Substitutions in a minibinder against integrase

The binder covered a sheet of integrase strands and their adjoining loops, a surface rich in lysine and arginine with several exposed aromatic rings. This 91-residue minibinder laid its second helix across the sheet, with its third helix reaching one edge. All structures were computed, and binding outcomes were judged from those models rather than measured.

Target sequence: MEFRRSKNDSYIYHVYENGVRIGLVKKRELWVVRGTRIVWESYQKKYLGTANSRKAAAEILLGMAKDDNSISNS

Starting binder: NEEARRLKRILRRRLRRRIRRLRRRIRRVLRRNADNPDSEEVWDRVANLRARIIDSRRFIRLINEDDAVLLEVAEKLAPAEAEDEAEEEDQ

Each mutant was made from the template, meaning the best design up to that point.

1. Arg50Glu in helix 2 came with Lys76Arg in helix 3. Arg50 had touched target Lys46 and hydrogen-bonded to the Lys45 backbone, while Lys76 lay against target Trp31. The resulting binder was predicted to be tighter and became the template. Glu50 rested on target Tyr43 and Lys46, Arg76 stayed on Trp31, and binder Asp38 gained a salt bridge to Lys45. Reversing a positive charge beside lysines plausibly helped, though neither substitution was tested separately.

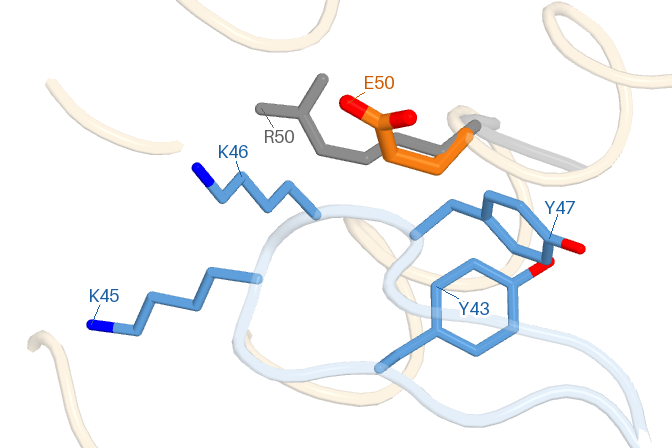
Arg50Glu near target Tyr43, Lys45, Lys46 and Tyr47, with the old side chain gray, the new one orange and target residues blue. The close-ups each come from a single predicted structure, whose polar contacts are dashed; the text follows the consensus of the predictions, so the two can differ.

2. Leu62Met changed a helix 2 residue that leaned on target Trp31. Once it was introduced, the modelled interaction stayed about the same, and the template stood. Methionine met the same ring, so either greasy side chain apparently served.

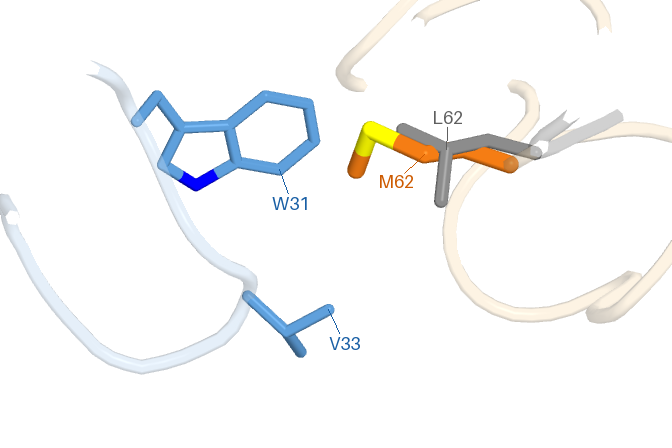
Leu62Met beside target Trp31 and Val33.

3. Trp43Tyr and Ile54Ala both fell in helix 2. Trp43 had covered target Arg21, Gly23, Leu24, Gln44 and Lys45, and Ile54 had touched target Tyr47. This mutant was expected to lose affinity and was dropped. The new tyrosine no longer reached Arg21 or Gly23, and Ala54 made no consistent contact. Either loss of buried surface could have been responsible.

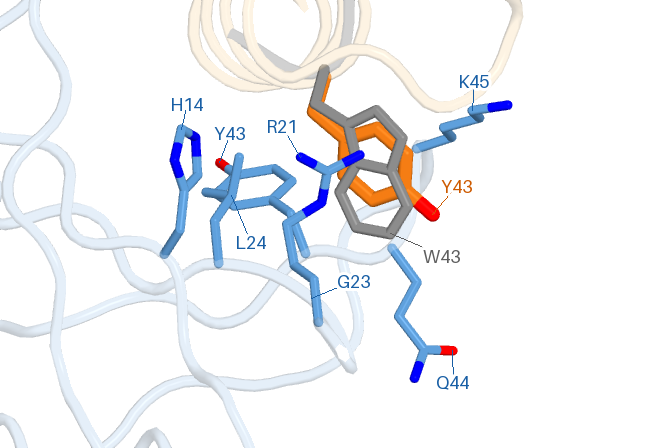
Trp43Tyr among target Arg21, Gly23, Leu24, Gln44 and Lys45.

4. Val73Thr put a hydroxyl on a helix 3 residue that sat against target Trp31. The predicted binding was about as tight as the template's, which was retained. Threonine only grazed the ring, suggesting that this contact contributed little.

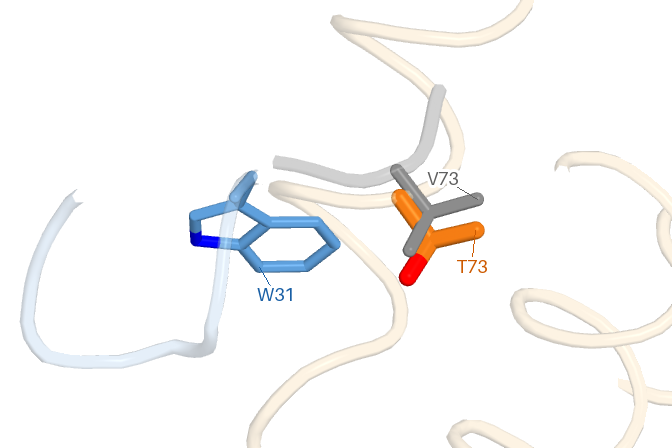
Val73Thr next to target Trp31.

5. Glu41Gln neutralized a helix 2 residue that just brushed target Asn8. The computed interaction persisted at about the same strength, so the template stayed. Glutamine was equally distant, and charge at this peripheral position seemed unimportant.

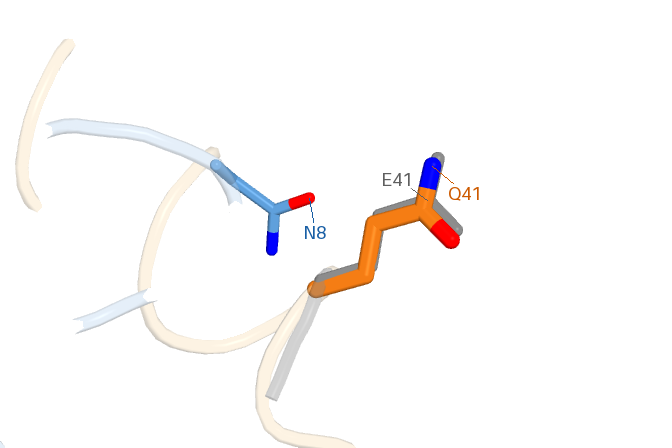
Glu41Gln near target Asn8.

6. Asp55Ala replaced the helix 2 carboxylate that formed a salt bridge with target Arg28. The mutant was predicted to lose affinity and was set aside. Alanine hardly reached the arginine, and although binder Arg58 picked up target Leu30, that apparently did not make up for the missing ion pair.

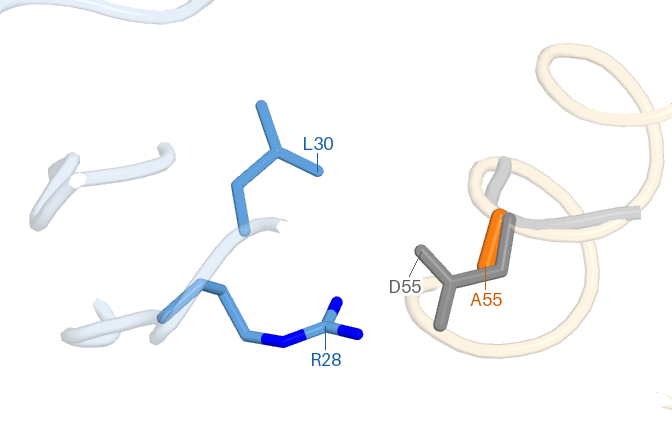
Asp55Ala with target Arg28 and Leu30.

7. Ala47Leu enlarged a helix 2 residue nestled against target Leu24 and Tyr43. The result was modelled as roughly equal in affinity, leaving the template in place. Leucine also reached target Ile12 and Lys26, but binder Ala51 lost Lys26 and binder Asp38 lost its bridge to Lys45. The gains and losses may have cancelled.

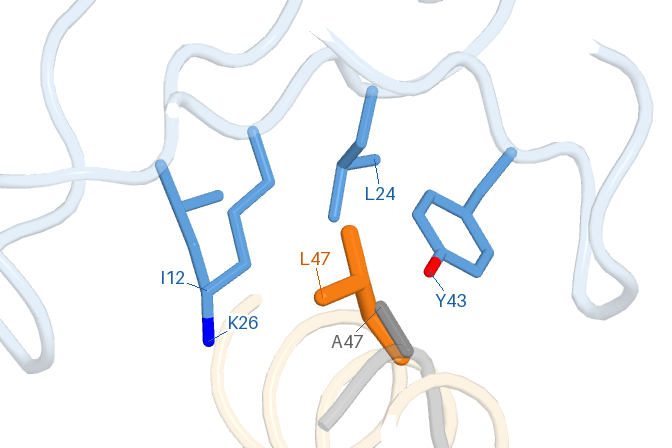
Ala47Leu among target Ile12, Leu24, Lys26 and Tyr43.

8. Glu50Gln was paired with Phe59Glu in helix 2. Glu50 had lain against target Tyr43 and Lys46, and Phe59 against target Trp31. With both introduced, the predicted interaction weakened, and neither was kept. Gln50 held its contacts and added hydrogen bonds to the target backbone at Lys45 and Tyr47, whereas Glu59 had no stable partner. Lost aromatic packing was a plausible cause, but so was the lost charge at position 50.

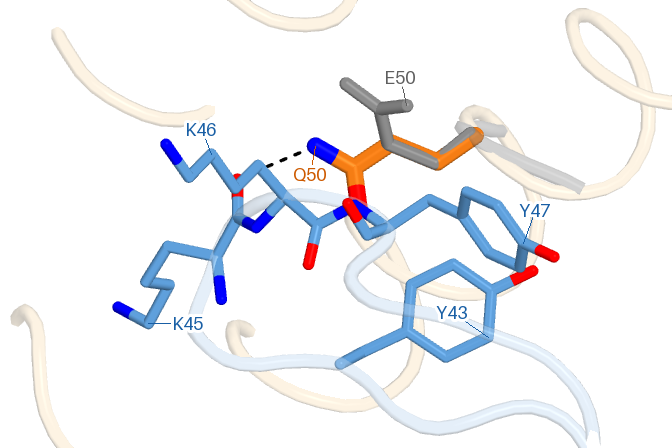
Glu50Gln beside target Tyr43, Lys45, Lys46 and Tyr47.

9. Glu41Asp shortened the side chain that skimmed target Asn8. This mutant was expected to keep about the same affinity and was not adopted. Aspartate hydrogen-bonded to Asn8, while binder Trp43 lost target Leu24. An exposed hydrogen bond competes with water, which may have limited its value.

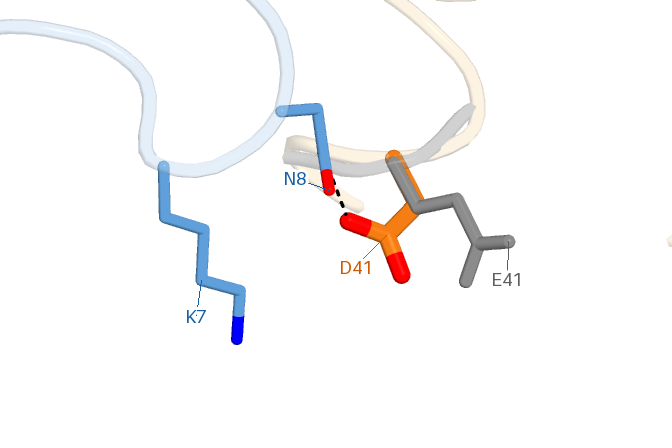
Glu41Asp near target Lys7 and Asn8.

10. Trp43Val came with Arg76Lys. Trp43 had spanned target Arg21, Gly23, Leu24, Gln44 and Lys45, and Arg76 had rested on target Trp31. The resulting binder was predicted to be about as tight as the template, which remained. Val43 touched only Leu24, and Lys76 stayed on Trp31. The contacts did not explain this tolerance, but it cast suspicion on Ile54Ala in mutant 3.

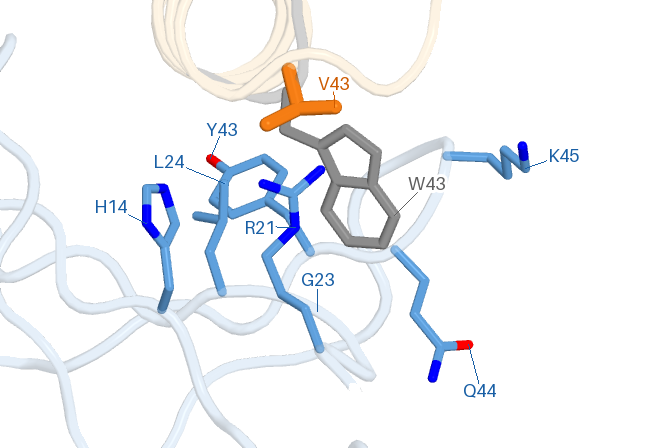
Trp43Val facing target Arg21, Gly23, Leu24, Gln44 and Lys45.

11. Glu40Lys reversed a charge early in helix 2, where Glu40 had hydrogen-bonded to the backbone of target Lys7 and touched target His14. The modelled interaction weakened greatly, and the substitution was discarded. The complex could not be placed reliably, so its contacts were unknown. Repulsion from this basic part of the target was a reasonable guess.

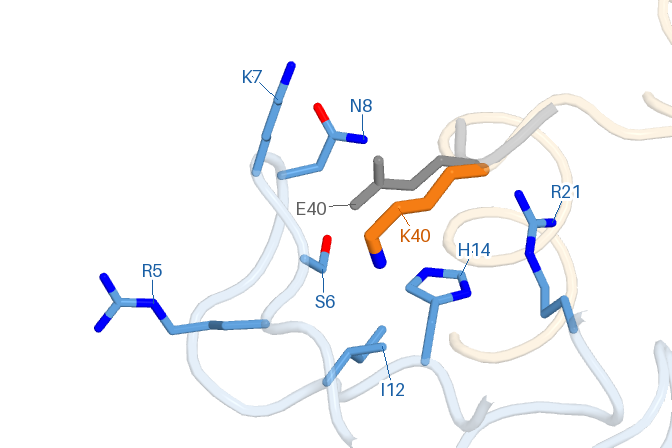
Glu40Lys laid onto the earlier design's pose, near target Arg5, Ser6, Lys7, His14 and Arg21.

12. Arg76Gln removed a charge lying against target Trp31. The mutant was predicted to hold roughly the same affinity, and the template was unchanged. Glutamine still covered the ring, although binder Glu72 lost its hydrogen bond to it. A positive charge therefore seemed dispensable here.

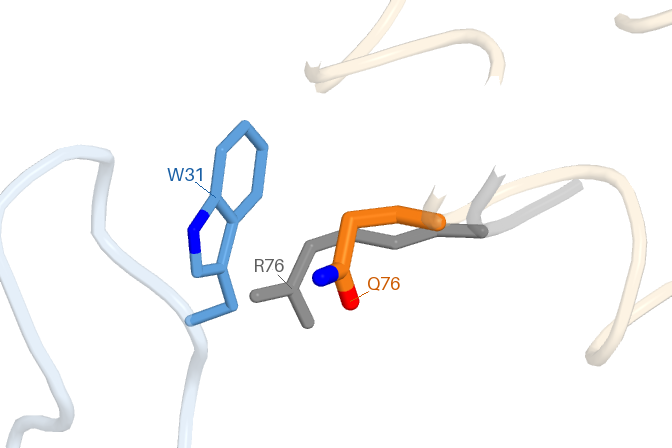
Arg76Gln against target Trp31.

13. Ile54Val trimmed a carbon from the residue touching target Tyr47. The resulting binder was computed to be tighter and became the new template. Valine kept the Tyr47 contact, binder Asp38 moved its salt bridge from target Lys45 to Arg21, and binder Trp43 gained target His14. The smaller side chain may have let the helix settle differently while, unlike alanine, still reaching the ring.

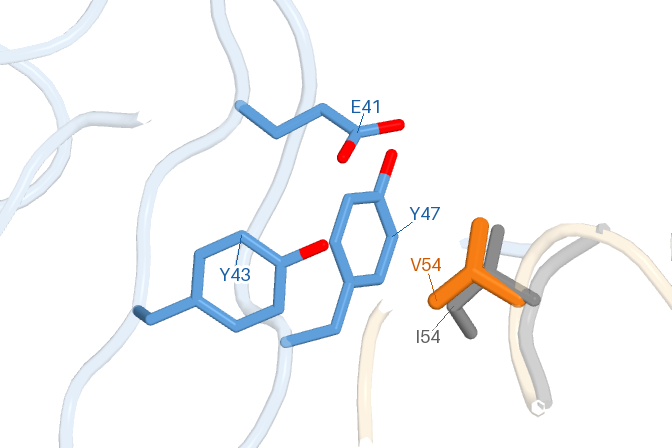
Ile54Val near target Glu41, Tyr43 and Tyr47.

14. Arg76Asn shortened the helix 3 side chain resting on target Trp31. With it in place, the predicted interaction weakened, so Arg76 stayed. Asparagine scarcely met the ring, and the bridge from binder Asp38 to target Arg21 disappeared. Since lysine, arginine and glutamine had all reached Trp31, length probably mattered more than charge.

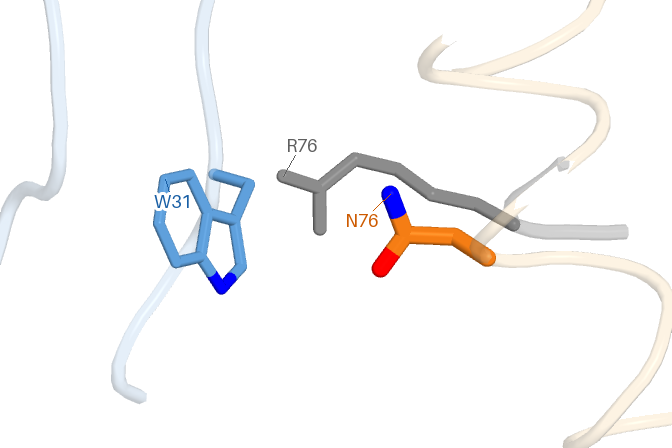
Arg76Asn beside target Trp31.

15. Glu40Arg replaced a residue that in this template hydrogen-bonded to target Ser6 and the Lys7 backbone and touched His14. The mutant was expected to lose a great deal of affinity and was rejected. Arginine kept His14 and hydrogen-bonded to target Tyr16, but sat close to target Arg4 and Arg21, and binder Asp38 lost its salt bridge. As with lysine, like-charge repulsion was the likely reason.

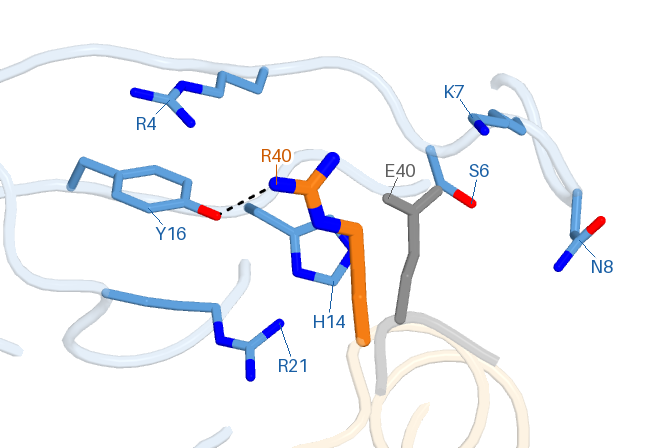
Glu40Arg among target Arg4, Ser6, Lys7, His14, Tyr16 and Arg21.

16. Asp55Met and Phe59Ile altered the residues that had paired with target Arg28 and lain on target Trp31, respectively. The resulting binder was predicted to be far looser, and the template stood. Met55 touched target Leu30, and Ile59 stayed on Trp31. Binder Arg58 lost its hydrogen bond to the Trp31 backbone and bridged to target Glu41, but also came close to Arg28. Losing the acid probably hurt, as it had with alanine, though Phe59Ile may have contributed.

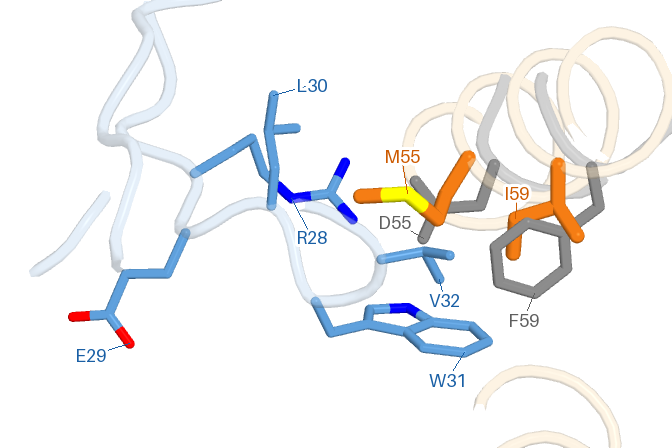
Asp55Met and Phe59Ile near target Arg28, Leu30 and Trp31.

The best design carried Arg50Glu, Ile54Val and Lys76Arg. It was predicted to bind better than the starting design, with a confidently modelled interface.

Final binder: NEEARRLKRILRRRLRRRIRRLRRRIRRVLRRNADNPDSEEVWDRVANLEARIVDSRRFIRLINEDDAVLLEVAERLAPAEAEDEAEEEDQ

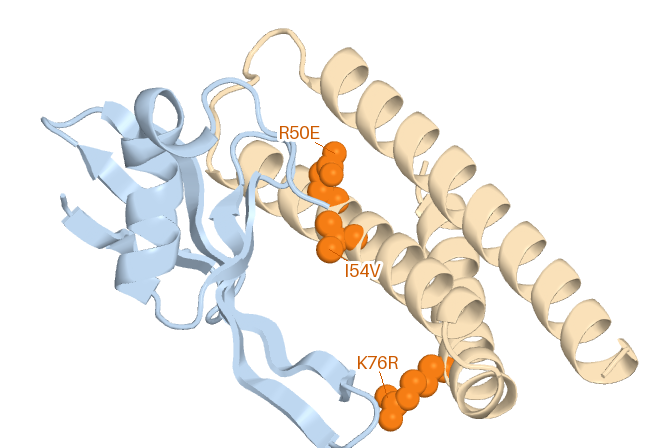
The final complex, with the target pale blue, the binder pale orange and side chains that differ from the start as orange spheres.

The predictions favored acidic binder residues facing this basic surface. The clearest cases were Glu40 by the target's Ser6 to Asn8 loop and Asp55 opposite target Arg28, with less direct support for Glu50 beside target Lys46. Binder Asp38, Asp44 and Asn48 supplied further polar contacts but were never varied.

Around the target's rings, the models favored a compact hydrophobic residue at binder position 54, preferably valine, against Tyr47, and a side chain at 76 long enough to reach Trp31. Phe59 on that same ring looked worth keeping, although it was never changed alone. Positions 41, 47, 62 and 73 tolerated the substitutions tried, and 43 accepted valine in a double mutant. The things to avoid, by these predictions, were a positive charge at 40, loss of the acid at 55, and side chains too short to reach their rings at 76 and probably 54.